Target, an ArsR-family transcriptional regulator from Serinicoccus hydrothermalis (possibly one domain of it): MMNRLGRAMADPTRSRILMTLLERPAYPAELARDLDLTRSNVSNHLACLRDCGIVVGEPEGRQTRYEITDAHLARALNALVETTLAVDEDAPCLDPACPVQGCCESAGEMR

Starting nanobody (VHH): QVQLQESGGGLVQAGGSLRLSCAASGSTDSIIDTGWYRQAPGKEREFVAGIDSRGNTDYADSVKGRFTISRDNDTVYLQMNSLKPEDTAVYYCAAFAPVGDSEYGEEEYWGQGTQVTVSS

Here is the predicted structure of the unmutated complex.
Amino acid sequence: MMNRLGRAMADPTRSRILMTLLERPAYPAELARDLDLTRSNVSNHLACLRDCGIVVGEPEGRQTRYEITDAHLARALNALVETTLAVDEDAPCLDPACPVQGCCESAGEMR
Amino acid sequence: QVQLQESGGGLVQAGGSLRLSCAASGSTDSIIDTGWYRQAPGKEREFVAGIDSRGNTDYADSVKGRFTISRDNDTVYLQMNSLKPEDTAVYYCAAFAPVGDSEYGEEEYWGQGTQVTVSS
């Protein structure tokens, strides 16, 4: 369960879609336009999120509105977004071998 | 109305190549995105590759580096290289086009599919 959620959130594009859905329900065409993504790419990511139980699609005639499946899940994801990791922003990760993208990438390059 | 016709499928040995074509006809100016999907026996249909009207492309991880999607006018191509037995499936093209009176309404058009069989 936790690993499925982690993998669902680890994709930068899927994370952008998920962040939008935390703010409001949205349509696939709206997501593609607003996030500058291909419509097929949006459909691919929404299918992944739906199959993982994270989002649900509600048909509205020829359009489908997507939203986070459950209020508890939405609250948990919002809490993750608002959480400050227990790191010192002025002492970034300096391990050049760290495989986690985004964790150590900005270290020392901002000068 | 949009009609989609796939072609280019067939039988090929592992490591070989095929080029699929998806010819669109009818009201094709409204198409904003065209994609390839595939369905193996007993499995759900899965995304393979997509290309939008701006030229942006996307690929499923399983085909990235081996398949290339491209467009020439109303025809979308899928160049499939280094084919594996796991690529055996019916390949469908699908197009998305805005419709009518809703701000986000869309119509999906699907082709009939073309069989790709990769023998070991």
């Amino acid at each position: 369960m936790m690993n499925r959620l982690g993998r669902a959130m680890a994709d930068p594009t899927r994370s952008r879609i998920l962040m939008t859905l935390l703010e409001r329900p949205a349509y696939p065409a709206e997501l593609a336009r607003d996030l500058d993504l291909t419509r097929s790419n949006v459909s691919n990511h929404l299918a992944c999120l739906r199959d993982c139980g994270i989002v649900v699609g509600e048909p509205e005639g020829r359009q489908t509105r997507y939203e986070i499946t459950d209020a508890h899940l939405a609250r948990a994801l919002n809490a993750l977004v608002e959480t400050t990791l227990a790191v010192d922003e002025d002492a970034p990760c300096l391990d050049p071998a760290c495989p986690v993208q985004g964790c150590c990438e900005s270290a020392g390059e901002m000068r | 109305q949009v009609q989609l016709q796939e072609s280019g499928g067939g039988l090929v040995q592992a490591g070989g190549s095929l080029r699929l074509s998806c010819a669109a006809s009818g009201s094709t100016d409204s198409i904003i995105d065209t994609g390839w999907y595939r369905q193996a026996p007993g499995k759900e249909r899965e995304f393979v590759a997509g290309i939008d009207s701006r030229g942006n492309t996307d690929y499923a991880d399983s085909v990235k580096g081996r398949f290339t999607i491209s467009r020439d006018n109303d025809t979308v191509y899928l160049q499939m290289n280094s084919l594996k037995p796991e690529d055996t499936a019916v390949y469908y093209c699908a197009a998305f086009a805005p419709v009518g009176d809703s701000e986000y309404g869309e119509e999906e058009y699907w082709g009939q599919g073309t069989q790709v069989t990769v023998s070991s």

The site spanned helical target residues (Ala29, Glu30, Ala32, Arg33, Arg39, Ser40, Asn41, Asn44), the loop from Asp36 to Thr38, and a loop and strand stretch from Glu60 to Gln63, with Tyr27 alongside. At the start, the binder's CDR1 met target Arg39 and Ser40, its CDR2 faced Asp36 to Thr38 and Asn41, and its CDR3 reached from Tyr27 to Arg39, Arg62 and Gln63. Residues were numbered sequentially along each chain, without an antibody numbering scheme.

All structures and effects on binding were computed, and none was measured. Each candidate carried binder substitutions made on the incumbent, the best design so far, and was compared with it.

G50S/N56T ranked better than the starting design. In CDR2, Gly50 had only grazed target Ser40, and Asn56 had only grazed target Thr38. The new Ser50 hydrogen-bonded to Thr38, and both it and Thr56 packed against that residue, although binder Glu106 lost its packing on target Ala29. Small hydroxyl-bearing side chains seemed to suit the space around Thr38, but their contributions could not be separated. This candidate became the incumbent.

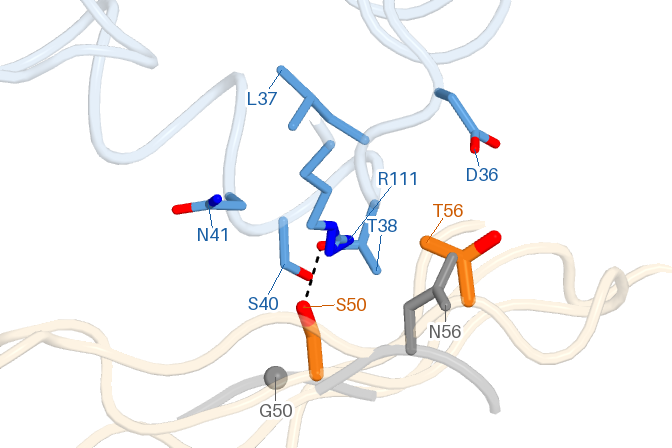
G50S/N56T near target Thr38, Ser40 and Asn41, with old side chains in gray, new ones in orange and target residues in blue. Only one of the repeated predictions is pictured each time, with dashes for its possible hydrogen bonds; the text counts only contacts that most of the models share.

R54D/F96S was strongly disfavored by the calculation. Binder Arg54 had formed a salt bridge with target Asp36 and a hydrogen bond to the Leu37 backbone, while Phe96 in CDR3 had rested on target Arg39 and Ser40. The candidate could not be placed reliably on the target. Aspartate might have repelled Asp36, and serine would have covered less surface than the ring, so either could have been responsible.

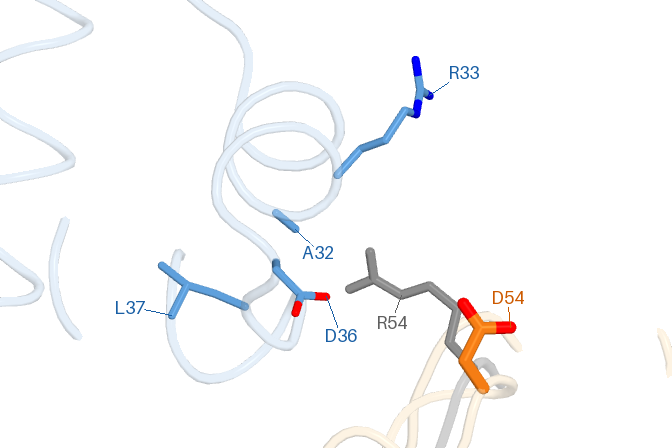
R54D laid onto the incumbent's pose, near target Ala32, Arg33, Asp36 and Leu37.

For S50R/Y104M, predicted affinity was far lower. No dependable complex emerged to replace the hydrogen bond from binder Ser50 to target Thr38, or the packing of Tyr104 in CDR3 on target Tyr27, Glu30 and Gln63. Arginine may have been too long for position 50, and flexible methionine may have been a poor stand-in for a flat ring.

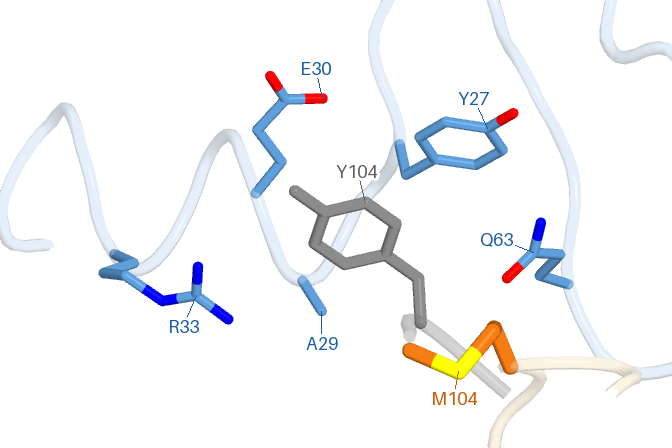
Y104M laid onto the incumbent's pose, near target Tyr27, Ala29, Glu30, Arg33 and Gln63.

D58N ranked far worse. Binder Asp58 in CDR2 had hydrogen-bonded to the backbone and side chain of target Thr38 and to Asn41, packing on both residues. With asparagine the pose was uncertain. The amide kept the shape but removed the charge and turned an acceptor into a donor, which suggested that this spot called for a carboxylate.

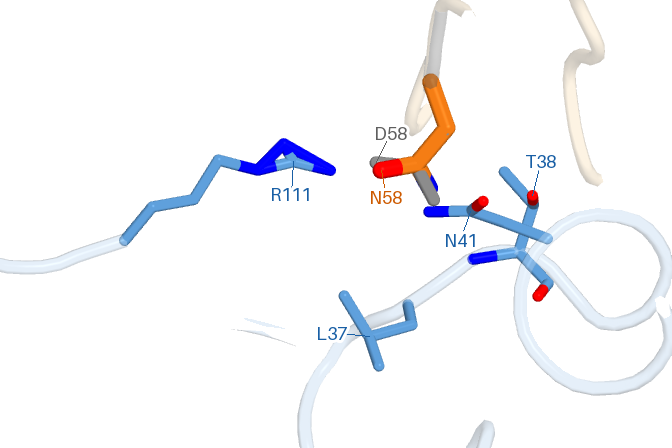
D58N laid onto the incumbent's pose, near target Leu37, Thr38 and Asn41.

S102D/Y104W was computed to be favorable and became the incumbent. Binder Ser102 had been in marginal contact with target Gln63, whereas Asp102 packed on it. Trp104 kept the tyrosine's packing and its backbone hydrogen bond to Gln63, and also reached target Ala29 and Arg33. The larger indole plausibly covered this patch more fully. Elsewhere, binder Phe96 lost its packing on target Ser40.

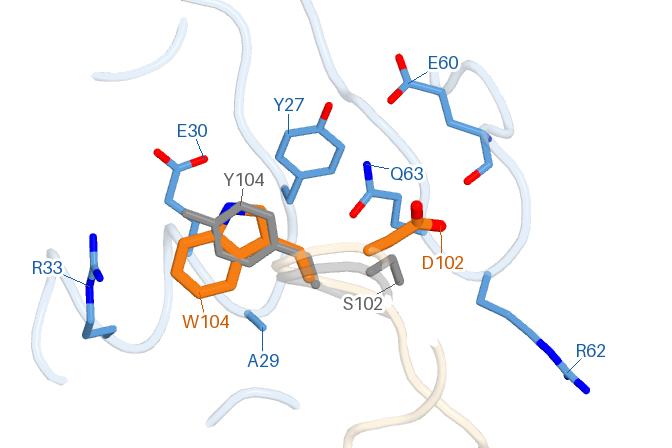
S102D/Y104W near target Tyr27, Ala29, Glu30, Arg33, Arg62 and Gln63.

W104Y, a reversion that left Asp102 in place, was strongly disfavored. Tyrosine still packed on target Tyr27 and Glu30 and held the backbone hydrogen bond to Gln63, but no longer packed on Ala29, Arg33 or Gln63. Binder Arg54 also lost a hydrogen bond to the target Ala32 backbone, while Phe96 regained Ser40. This single substitution showed that the tryptophan mattered in this background, probably through its wider coverage.

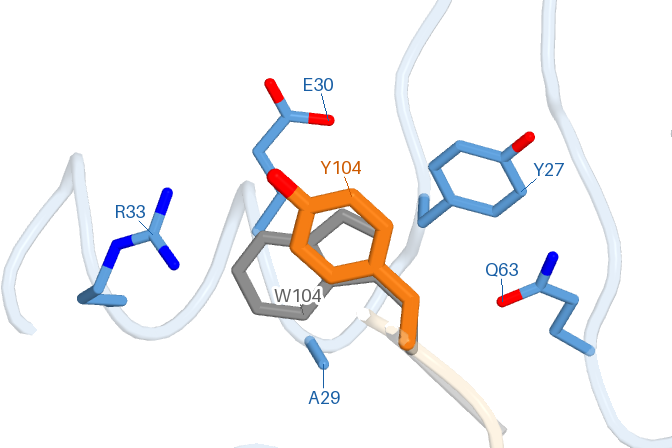
W104Y near target Tyr27, Ala29, Glu30, Arg33 and Gln63.

Predicted affinity was higher with E106D, which was carried forward. Like the glutamate before it, Asp106 in CDR3 packed on target Arg39, formed a salt bridge with it, and shared a main-chain hydrogen bond with Arg62. The differences lay elsewhere: binder Phe96 packed on target Ser40 again, and Asp102 gained a hydrogen bond to the Arg62 backbone. The shorter side chain may have let the loop settle closer while preserving the charge pair.

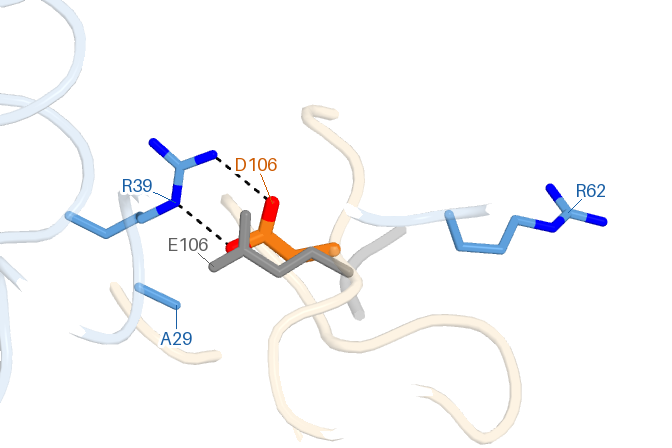
E106D near target Ala29, Arg39 and Arg62.

D58N, tried again on this incumbent, ranked worse. This time the contacts could be read: Asn58 kept the hydrogen bond and packing with target Asn41 but lost the hydrogen bonds and packing that Asp58 had made with Thr38. That supported the inference that the carboxylate was needed to hold both residues at once.

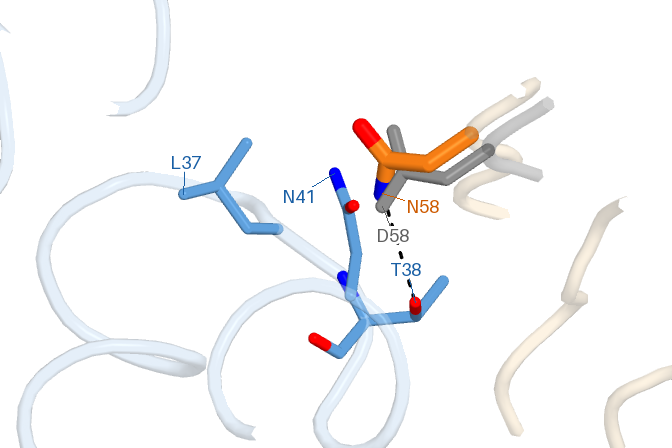
D58N near target Leu37, Thr38 and Asn41.

G100I was computed to be highly unfavorable. Gly100 in CDR3 had merely brushed target Arg62, and the isoleucine candidate had no trustworthy pose. So faint a contact did not explain the result. The loop may have needed the backbone freedom of glycine, or lacked room for a branched side chain.

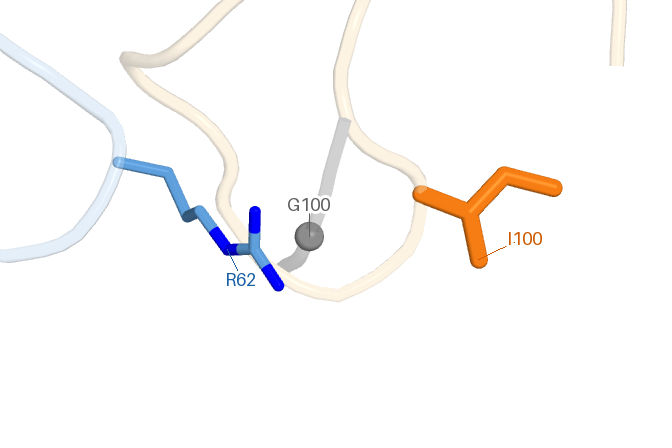
G100I laid onto the incumbent's pose, near target Arg62.

With D106S, predicted affinity was much lower. Binder Asp106 had paired with target Arg39 and bonded to the Arg62 backbone, and with serine the complex was not confidently modelled. Since both aspartate and glutamate had formed the salt bridge, the missing negative charge was the likeliest cause.

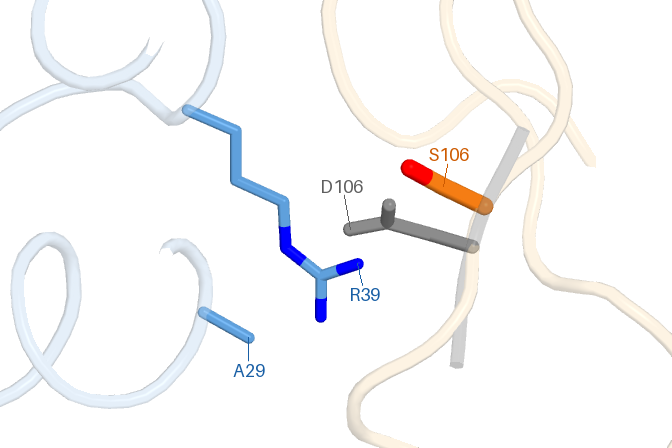
D106S near target Ala29 and Arg39.

S50T/D52T/D106E ranked far worse. Binder Thr50 packed on target Thr38 but lacked the serine's hydrogen bond. Thr52 kept the aspartate's packing on Thr38, added packing on Leu37 and hydrogen-bonded to Asp36. Glu106 retained the Arg39 salt bridge and touched Ala29, but lost the main-chain bond to Arg62.

CDR1 contacts changed too. Binder Ser30 and Ile32 picked up target Arg33 and Ala29, while Asp33 lost its packing on Arg39 and its hydrogen bonds to Ser40. The new contacts apparently did not make up for the lost hydrogen bonds, though no one substitution could be blamed.

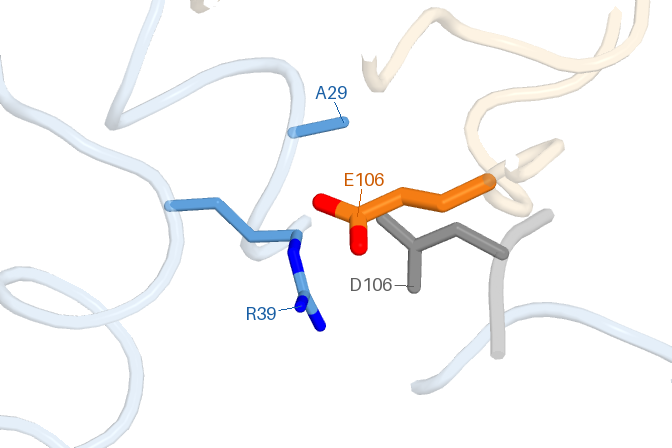
D106E near target Ala29 and Arg39.

The calculation strongly disfavored G105W. Binder Gly105, between Trp104 and Asp106, had only skimmed target Arg62 and Gln63, and the candidate found no well-defined placement. A bulky indole there could have disturbed the backbone hydrogen bonds that its neighbors made to those same residues.

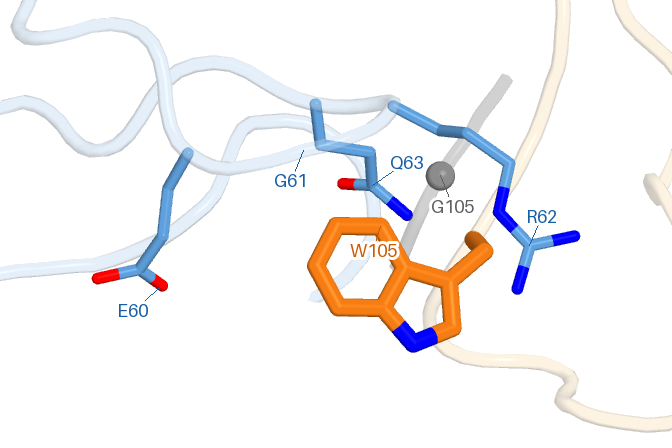
G105W near target Glu60, Gly61, Arg62 and Gln63.

D52Y/G100I also had far lower predicted affinity. Binder Asp52 had packed on target Thr38 and Gly100 had lain at the edge of Arg62, but the new complex was too uncertain to interpret. G100I had done the same alone, so little could be learned about tyrosine at position 52.

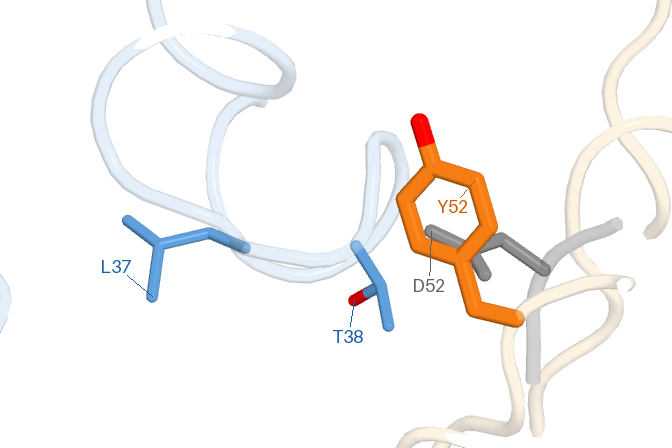
D52Y near target Leu37 and Thr38.

D58H/G105N was computed to be very unfavorable, with no reliable pose. It removed both the carboxylate that held target Thr38 and Asn41 and the glycine beside Arg62 and Gln63. Each position had already responded poorly to a single substitution, so either or both might have contributed.

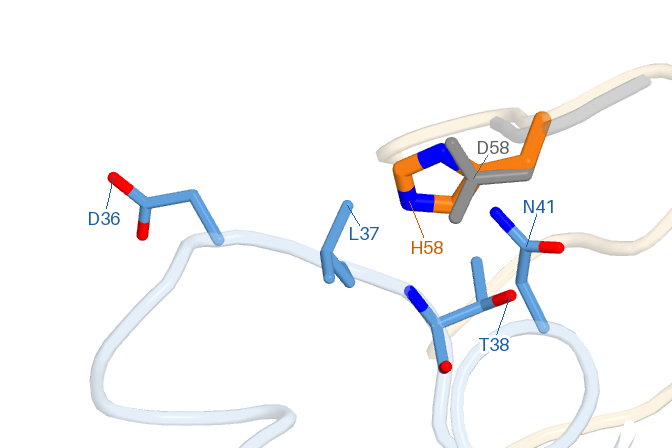
D58H laid onto the incumbent's pose, near target Asp36, Leu37, Thr38 and Asn41.

D52K/R54F ranked far below the incumbent, and its placement was again unresolved. Binder Asp52 had packed on target Thr38. Arg54 had paired with Asp36 and hydrogen-bonded to the backbones of Ala32, Arg33 and Leu37. Such carbonyls near a helix end suit a positively charged donor, which phenylalanine could not supply, and lysine at position 52 apparently did not compensate.

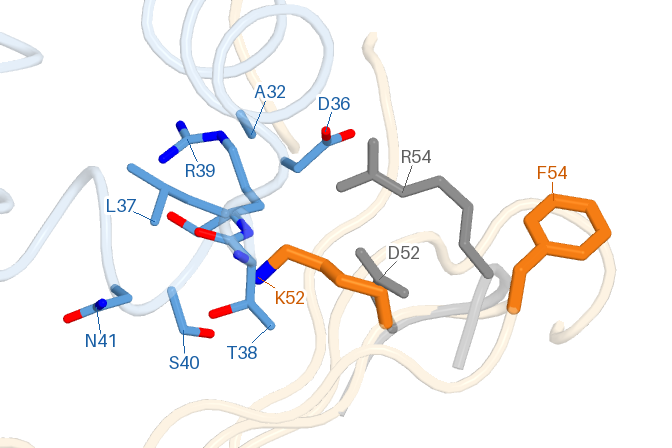
D52K/R54F laid onto the incumbent's pose, near target Ala32, Asp36, Leu37 and Thr38.

D52R/F96Y/D102Y was heavily disfavored. Binder Arg52 kept the packing on target Thr38 and added a salt bridge with Asp36, and Tyr96 packed on Arg39 and Ser40 as phenylalanine had. Tyr102 spread over target Gly61, Arg62 and Gln63 but gave up the hydrogen bond to the Arg62 backbone. Binder Arg54 lost its bonds to the Ala32 and Arg33 backbones, perhaps crowded by the second arginine, and Asp33 lost its packing on Ser40.

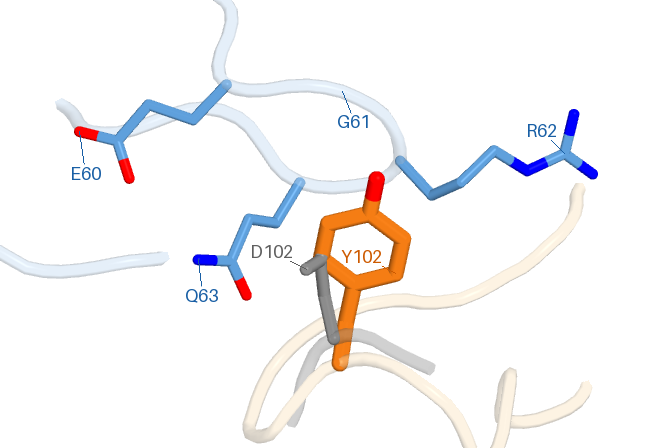
D102Y near target Glu60, Gly61, Arg62 and Gln63.

Predicted affinity was lower for F96Y/W104Y/D106E. Binder Tyr96 and Glu106 reproduced the contacts of the residues they replaced. Tyr104 did not reach target Ala29 or Arg33, and binder Arg54 lost its bond to the Arg33 backbone. This agreed with the earlier preferences for Trp104 and Asp106, although the drop was smaller than for W104Y alone, a difference the contacts did not clearly explain.

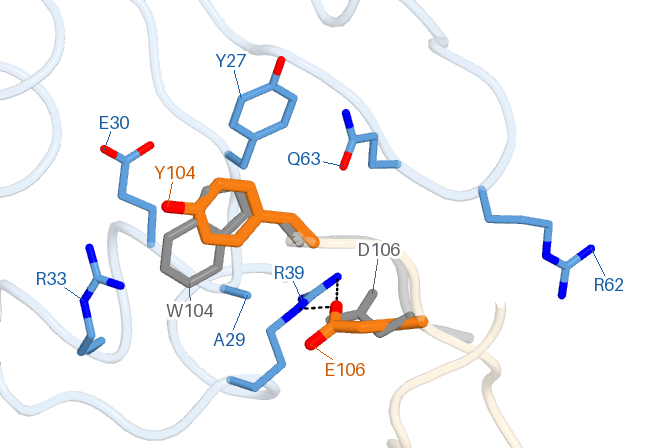
W104Y/D106E near target Tyr27, Ala29, Glu30, Arg33, Arg39, Arg62 and Gln63.

F96H/P98D/D102Q was favored by the calculation and became the incumbent. Binder His96 kept the ring packing on target Arg39 and Ser40 and added a hydrogen bond to Ser40. Gln102 retained the aspartate's contacts with Arg62 and Gln63 and also bonded to the Glu60 backbone, as its longer reach would allow. Neither Pro98 nor Asp98 touched the target consistently.

Nearby, binder Asp101 gained packing and a salt bridge with target Arg62, while Asp106 lost its packing on Arg39 but kept the salt bridge. Removing the proline may have helped the loop rearrange, but the substitutions were not tested separately.

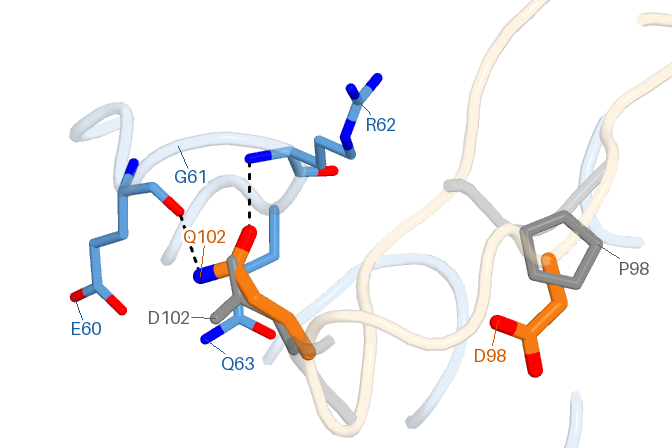
P98D/D102Q near target Glu60, Gly61, Arg62 and Gln63.

That candidate was the best overall. It carried G50S/N56T/F96H/P98D/S102Q/Y104W/E106D, ranked far better than the start, and had a confidently predicted interface.

Final sequence: QVQLQESGGGLVQAGGSLRLSCAASGSTDSIIDTGWYRQAPGKEREFVASIDSRGTTDYADSVKGRFTISRDNDTVYLQMNSLKPEDTAVYYCAAHADVGDQEWGDEEYWGQGTQVTVSS

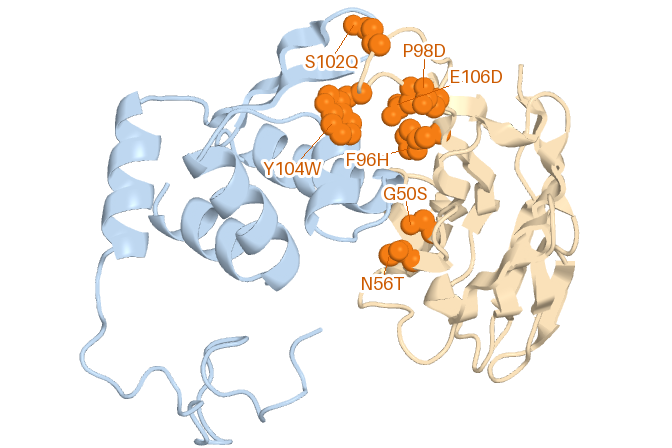
The whole final complex, with the target in pale blue, the binder in pale orange and side chains that differ from the start as orange spheres.

The predictions favored a binder that surrounded target Thr38 with compact polar side chains, namely Ser50, Asp52, Thr56 and especially the Asp58 carboxylate, which also held Asn41. Beside these, Arg54 supplied a positive donor for target Asp36 and nearby backbone carbonyls. Target Ser40 was met by hydrogen bonds from binder Asp33, Tyr37 and His96, and by packing from Phe47.

In CDR3, the predictions favored a broad aromatic at position 104, tryptophan over tyrosine, against target Tyr27, Ala29, Glu30 and Gln63. They also favored a short acid at 106 for target Arg39. The best design added acids at 101 and 107 for Arg62, and a polar side chain at 102 that reached the target backbone.

The calculation argued against neutralizing binder position 58 or 106 and against putting bulk in place of Gly100 or Gly105. Replacing Arg54 or enlarging position 50 or 52 was also disfavored, though these were only tested alongside other substitutions.